The starting design was a 126-residue nanobody modelled against the ribonuclease P protein component from Chloroflexota. It sat with its CDR2 loop across the target's strands, flanked by CDR1, CDR3 and part of the framework.

Target sequence: MHKKHRLRANADIERLRREGRSQAHPLLVILMLPNDREISRFGFAVGRRIGNAARRNQIKRRMREAVRHRLARQEVSSGWDVLLIARRPIAEASYQQVDEAIGLLLRRAKLVNEGLL

Starting nanobody: QVQLVESGGGSVQAGGSLRLSCAASGNTFNIRVVGWFRQAPGKEREGVAALIIGGGFTYYADSVKGRFTVSLDNAKNTVYLQMNSLKPEDTALYYCAAGKRFNRRGYYNPNDYDYWGQGTQVTVSA

Here is the predicted structure of the unmutated complex.
Amino acid sequence: MHKKHRLRANADIERLRREGRSQAHPLLVILMLPNDREISRFGFAVGRRIGNAARRNQIKRRMREAVRHRLARQEVSSGWDVLLIARRPIAEASYQQVDEAIGLLLRRAKLVNEGLL
Amino acid sequence: QVQLVESGGGSVQAGGSLRLSCAASGNTFNIRVVGWFRQAPGKEREGVAALIIGGGFTYYADSVKGRFTVSLDNAKNTVYLQMNSLKPEDTALYYCAAGKRFNRRGYYNPNDYDYWGQGTQVTVSA
């Protein structure tokens, strides 16, 4: 995933946790907040209860890839800060299940390009 | 080029309701925010409500919160302002505006909006 789409600063993530709007799926939660940029930025959180470091990194890579291919296809609306937070059942999910969950959450959050106005 | 056309204004007695429409046409693909503004005689133009395109975020001035609702019909490229429990103080010329960028203070500042309609009059009698 390109660096410009990475949400990394702790202050931005903390603001998103305080002020963001959330939607839940059994595998993960999406938090989102409008930003003052021309692009959307994504962060990924996988808690220690989900697995060891190697497992958590694998789950993060799956979530990043699910977002990356949608960004590459221009499927995601611009101007949003987004945090994807893994829930415990994600540890047993296939990549396809993670990918479908992220797609569903993006549509529910109205972050998918469908028409403009 | 974006054109905005307001409609739905008129006269109503206090306690009544009106729904304003803002139809958008042209190159709307870069619009991030649609705002409603109003200007009463002898007063400064003030932000009333704003809707962020995508995400479902809406913002309201304190004076209208709980009475006004902004919404979007994406298929018609039309934003609505539902105004309920109208008061004489709501009497104003109402403008629809659209911006290419969102600022957290954007709906308070007309200068953050790139496109404007010509306005529709709302008159609320006691």

Residues are numbered sequentially along each chain, not by an antibody scheme. All structures and binding effects described here were computed, and experiments would be needed to confirm them.

In CDR2, Phe57 lay against the target's Arg21, Met32, Leu33, Pro34 and Trp80, with Ile52 also meeting Trp80. The backbones of the binder's Gly55 and Gly56 hydrogen-bonded to Arg21, and Gly55 also paired with the target backbone at Ala109 and Lys110. Arg32 of CDR1 bonded to the target backbone at Asn35, Arg37 and Gly79. In CDR3, Phe102 rested on Pro34 and Arg104 lay near the target's Arg15, while Ile53 and several framework residues met the target's C-terminal tail.

Each variant was compared with the reference, the best design up to that point. Substitutions always refer to the nanobody.

Phe29Leu, in CDR1, was predicted to be tolerated, with essentially no change in binding. The phenylalanine had no persistent contact with the target, and the leucine only grazed its Leu117. Gly55 lost its bond to the target's Ala109 at no evident cost. The starting design remained the reference.

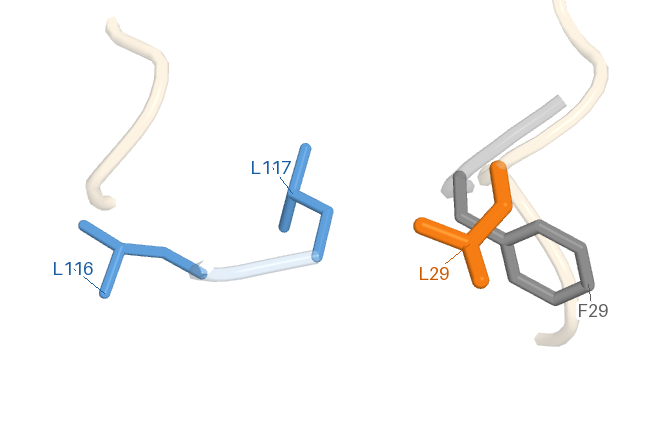
Phe29Leu near the target's Leu116 and Leu117, with the old side chain in gray, the new one in orange and target residues in blue. The close-ups each come from a single predicted structure, whose polar contacts are dashed; the text counts only contacts that most of the models share.

Arg32Tyr+Gly55Glu was predicted to be severely damaging, and the variant could not be placed reliably on the target. It removed the CDR1 arginine that bonded to the target's backbone and added a charged side chain where CDR2 ran against Arg21, Ala109 and Lys110. Either change could have been responsible.

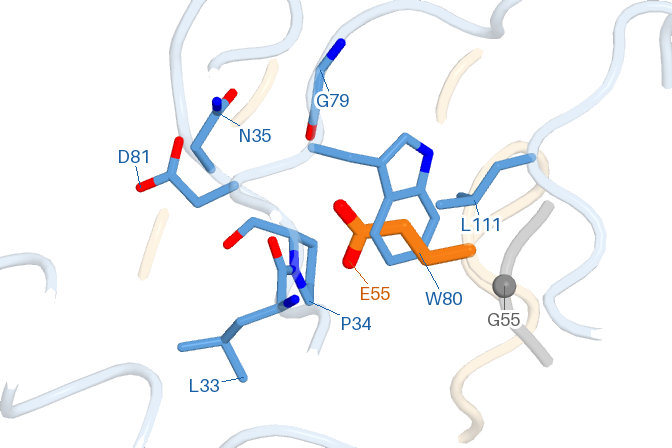
Gly55Glu, with the variant laid onto the earlier design's pose, near the target's Pro34, Trp80 and Leu111.

Thr28Tyr+Gly54Trp underperformed in silico, again without a dependable binding mode. Thr28 in CDR1 had brushed the target's Leu116 and Leu117, and Gly54 in CDR2 its Trp80 and Lys110. Light contact need not mean spare room, and one or both aromatic rings may have been too large.

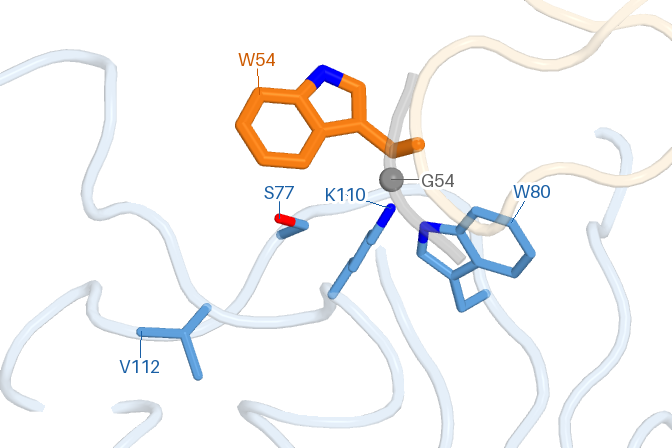
Gly54Trp among the target's Ser77, Trp80, Lys110 and Val112.

Phe29Arg+Ile52Val was predicted to boost binding and became the reference. Arg29 only skimmed the target's Leu117. Val52, one carbon smaller than isoleucine, kept Trp80 and added Pro34, while the neighboring Ile53 gained contact with the target's Leu116. The smaller side chain may have let CDR2 settle more snugly, although neither substitution was tested alone.

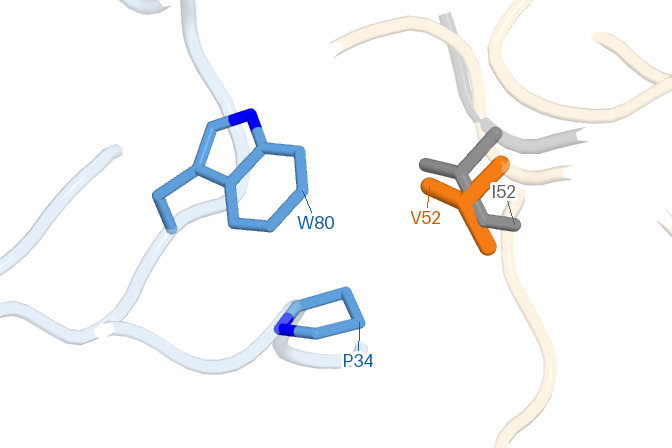
Ile52Val beside the target's Pro34 and Trp80.

With Gly55Thr, predicted affinity was far lower. The glycine backbone had bonded to the target's Arg21, whereas the threonine variant found no convincing pose. Glycine fits tight spaces and adopts backbone angles that are difficult for a branched residue, and either property could have mattered here.

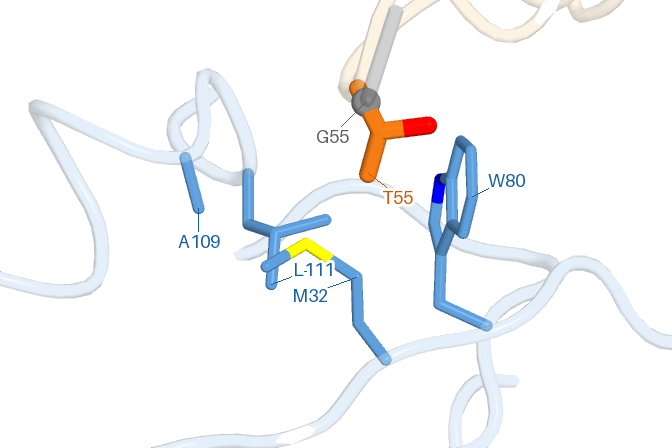
Gly55Thr near the target's Met32, Trp80, Ala109 and Leu111.

Tyr107Pro, in CDR3, was predicted to be advantageous and was carried forward. Neither residue had a lasting contact with the target. Nearby, however, the binder's Arg104 gained a salt bridge to Asp12 and contact with Asp36, while Gly55 bonded to the backbone of Lys110. Proline restricts a loop's conformations, so it may have helped present Arg104 to these acidic target residues.

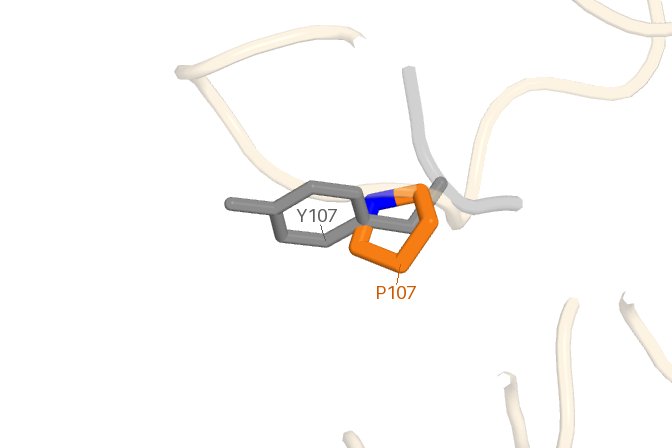
Tyr107Pro, with no target residue close enough to be drawn.

Gly99Ala+Tyr108Phe outperformed the reference in silico and replaced it. Neither CDR3 position engaged the target before or after, and the binder's Arg32 actually lost its bond to the backbone of Asn35. The contacts therefore did not explain the gain. Restricting a glycine or removing a hydroxyl might have steadied the loop from within.

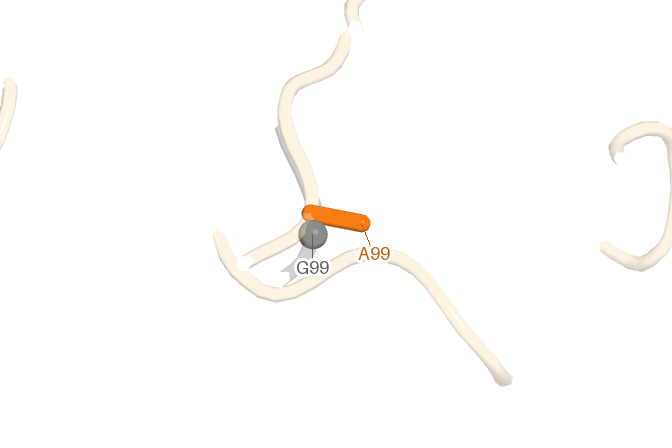
Gly99Ala, with no target residue near enough to appear.

Phe57Val+Arg104Asn was predicted to diminish binding sharply. Valine still reached the target's Arg21 and Trp80 but lost Met32, Leu33 and Pro34, which the phenyl ring had covered. Asn104 hydrogen-bonded to the target's Asp36 but gave up the salt bridge to Asp12. Both losses were plausible causes, and their shares could not be separated.

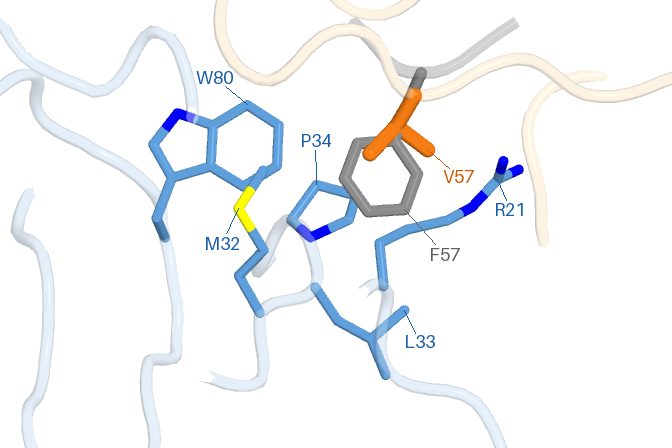
Phe57Val against the target's Arg21, Met32, Leu33, Pro34 and Trp80.

Val52Arg+Arg104Gly also had much lower predicted affinity, and no trustworthy complex emerged. A long, charged side chain replaced the compact valine on the target's Pro34 and Trp80, where burying a charge would probably be costly. At the same time, glycine at 104 removed the side chain that had paired with Asp12.

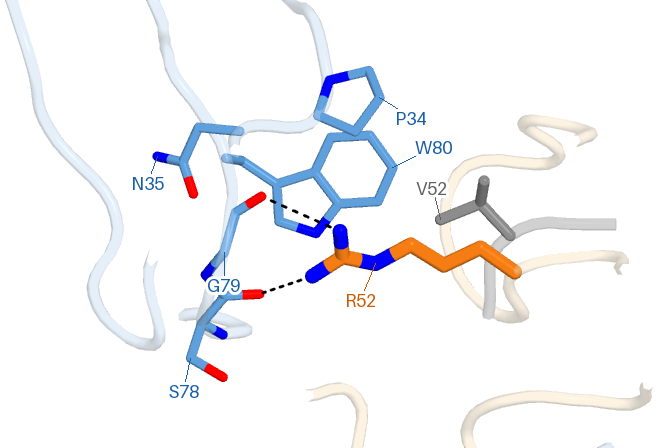
Val52Arg near the target's Pro34, Asn35, Gly79 and Trp80.

Gly55Pro+Arg101Leu was predicted to be damaging. Pro55 kept the backbone bond to the target's Arg21 and met Met32 and Trp80, but lost the bond to Lys110, as might be expected of a residue with no amide hydrogen. In CDR3, Arg101 had formed a salt bridge with the target's Glu38 and bonded to the backbone of Asp36, whereas leucine merely brushed Arg37 and Glu38. The binder's Thr28 and Ile31 also lost their hold on the tail. The new nonpolar contacts apparently did not repay these losses.

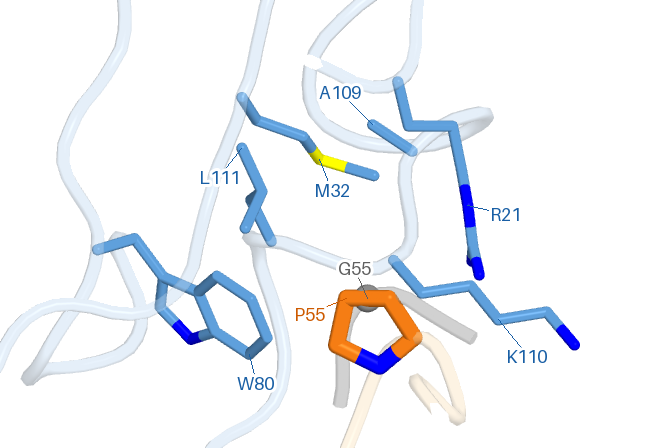
Gly55Pro among the target's Arg21, Met32, Trp80 and Lys110.

Thr58Leu, in CDR2, underperformed in silico. Threonine had only a marginal contact with the target's Arg21, and leucine had none that persisted, so the contacts explained little. Threonine favors extended backbones and may have supported the neighboring Phe57.

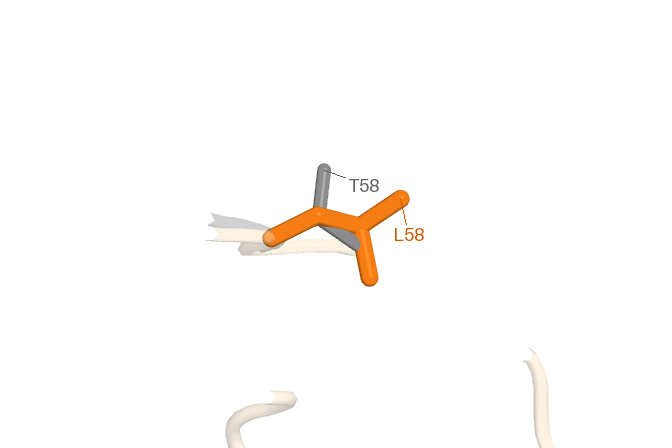
Thr58Leu, with no target residue within drawing range.

For Thr28Met+Tyr59Arg, predicted affinity was much lower. Met28 still lay against the target's Leu116 but lost threonine's hydrogen bond to the backbone of Leu117. In CDR2, Arg59 lost tyrosine's slight contact with Pro34. The binder's Ile31, Ile53 and Asn77 also shed interactions with the tail. New contacts from Arg29 to Leu117 and from Gly55 to Ala109 did not compensate.

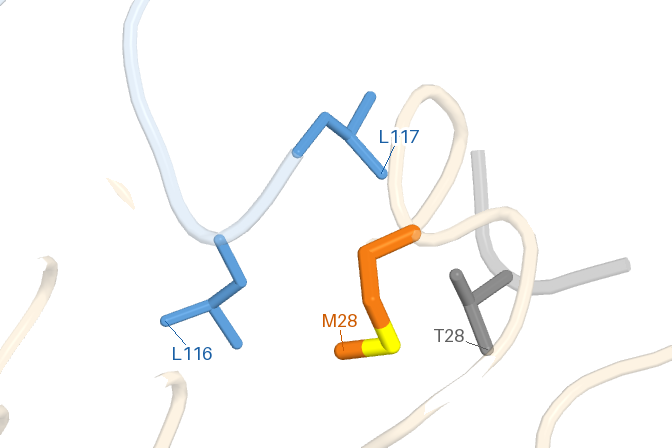
Thr28Met beside the target's Leu116 and Leu117.

Phe57Tyr was predicted to diminish binding. The ring kept all of phenylalanine's partners, and tyrosine added hydrogen bonds to the target backbone at Arg21 and Met32, but the binder's Gly55 lost its own bond to Arg21. Accommodating the hydroxyl may have nudged the loop or cost more in desolvation than it returned. Extra hydrogen bonds do not guarantee a better design.

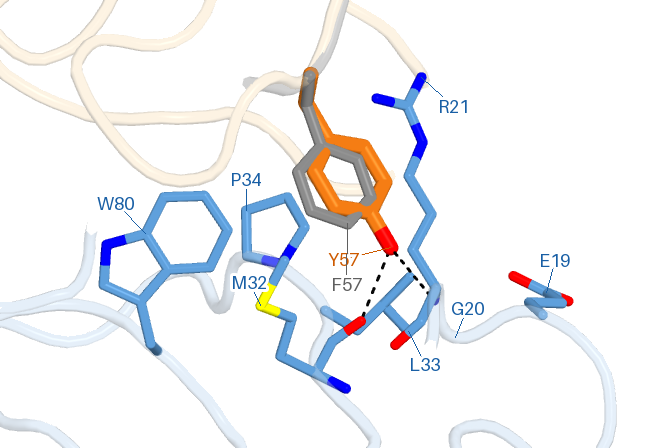
Phe57Tyr with the target's Arg21, Met32, Leu33, Pro34 and Trp80.

Tyr59Arg on its own was predicted to be strongly damaging, so it could have accounted for the earlier result with Thr28Met. Beyond the faint contact with the target's Pro34, the binder lost the salt bridge from Arg101 to Glu38 and the contact of framework Leu72 with Leu116. These distant effects suggested that the tyrosine helped hold the binding surface in shape. Added positive charge may also have suited this arginine-rich target poorly.

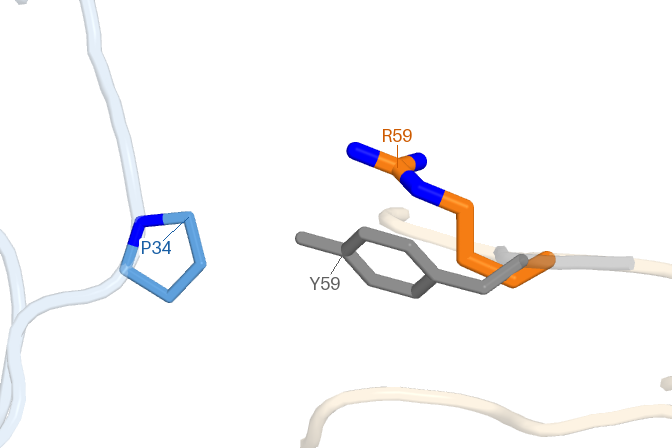
Tyr59Arg near the target's Pro34.

Arg32Thr underperformed by a wide margin in silico. The CDR1 arginine had lain against the target's Gly79 and bonded to its backbone, whereas threonine only just reached Ser78. The binder's Leu72 also left Leu116, and gains from Gly55 to Ala109 and from Arg101 to Glu38 were insufficient. Reaching this target loop seemed to require a long hydrogen-bond donor.

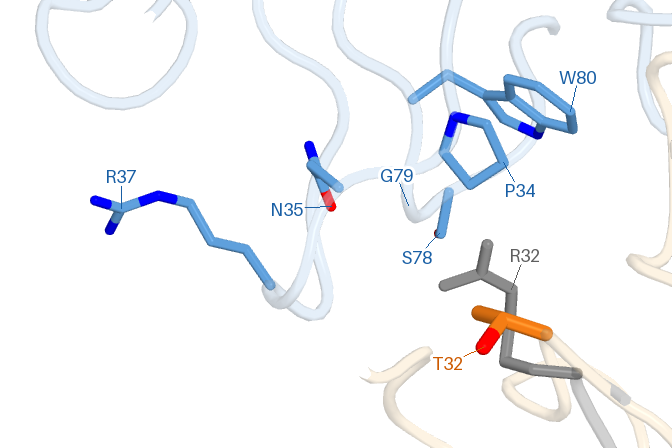
Arg32Thr near the target's Asn35, Arg37, Ser78 and Gly79.

Val52Trp+Gly56Asp was predicted to diminish binding greatly and left the pose unresolved. Tryptophan was probably too bulky for the space valine filled against the target's Pro34 and Trp80. Aspartate might have seemed a natural partner for Arg21, but Gly56 already bound that residue through its backbone, an arrangement a side chain could disturb. Neither explanation was tested in isolation.

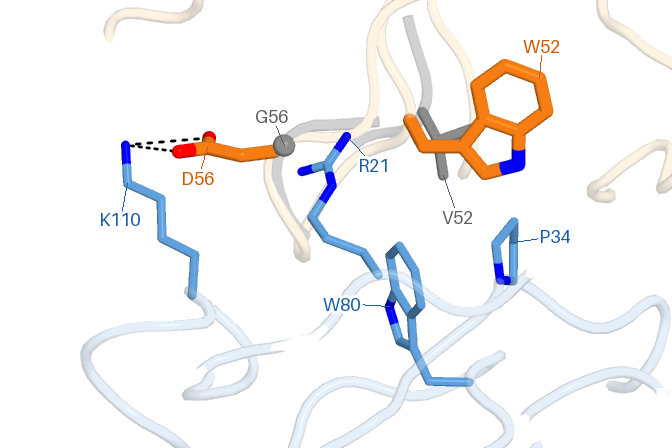
Val52Trp+Gly56Asp near the target's Arg21, Pro34, Trp80 and Lys110.

Gly55Tyr gave far lower predicted affinity. The ring met the target's Arg21, Met32, Trp80 and Ala109, and the tyrosine hydrogen-bonded to Gln23. However, position 55 lost its backbone bonds to Arg21 and Lys110, Gly56 lost its bond to Arg21, and the binder's Thr28 and Asn77 lost theirs to Leu117. Together with the other substitutions here, this suggested that close backbone approach mattered more than added side-chain surface.

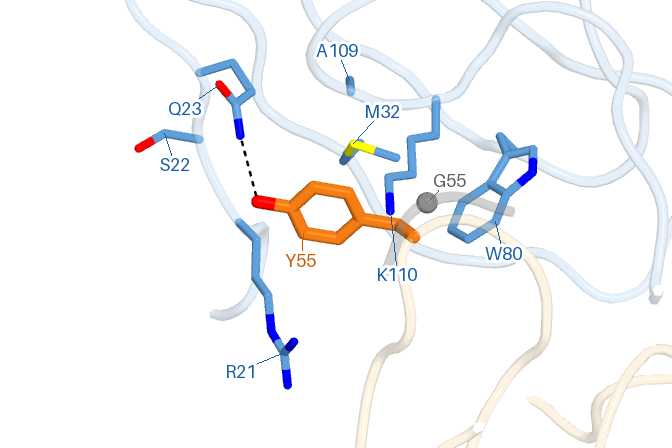
Gly55Tyr among the target's Arg21, Gln23, Met32, Trp80 and Ala109.

Ile53Leu, in CDR2, was predicted to be damaging. Leucine kept the contact with the target's Leu116 but lost Gly115. Since the two side chains are isomers, shape was the likely cause, with isoleucine's branch near the backbone fitting the tail better.

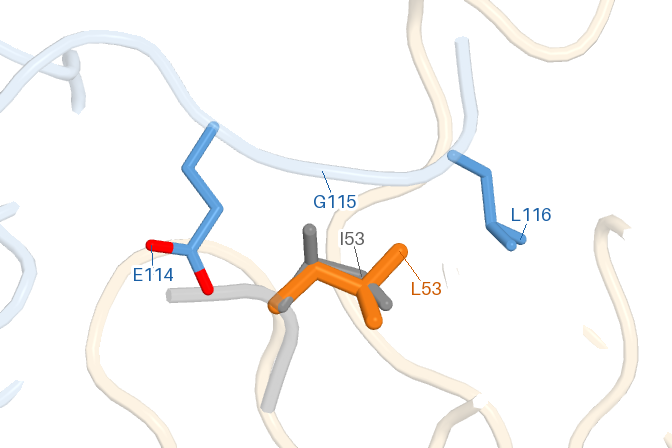
Ile53Leu beside the target's Glu114, Gly115 and Leu116.

The best design overall therefore carried Phe29Arg+Ile52Val+Gly99Ala+Tyr107Pro+Tyr108Phe. It far outperformed the starting design in silico, although its modelled interface was only moderately certain.

Final nanobody: QVQLVESGGGSVQAGGSLRLSCAASGNTRNIRVVGWFRQAPGKEREGVAALVIGGGFTYYADSVKGRFTVSLDNAKNTVYLQMNSLKPEDTALYYCAAAKRFNRRGPFNPNDYDYWGQGTQVTVSA

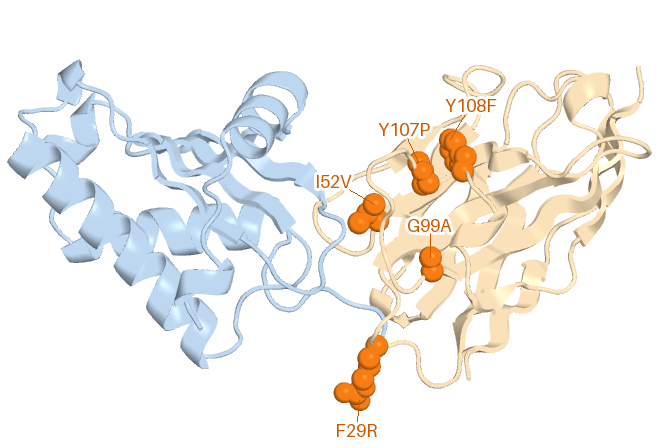
The whole final complex, with the target in pale blue, the binder in pale orange and side chains that differ from the start as orange spheres.

Against this target, the predictions favored a closely fitted CDR2. Its core was a phenyl ring at 57 spanning the target's Arg21, Met32, Leu33, Pro34 and Trp80, with a compact hydrophobic residue at 52 and glycines at 55 and 56 offering their backbone to Arg21. Around that core, they favored a long donor at binder position 32 for the backbone of Gly79, and isoleucine at 53 against the tail, which Thr28, Ile31, Leu72 and Asn77 also held. In CDR3, Phe102 covered Pro34, and arginines at 101 and 104 matched the target's Glu38 and Asp12, although these arginines were only replaced alongside other substitutions.

The predictions disfavored every side chain tried at 55, a hydroxyl on the ring at 57, a short residue at 32, leucine at 53 or 58, and arginine in place of Tyr59. Paired substitutions also cautioned against bulk or charge at 52. What they favored instead was preserving the backbone hydrogen bonds while refining the fit, including through CDR3 positions that did not themselves touch the target.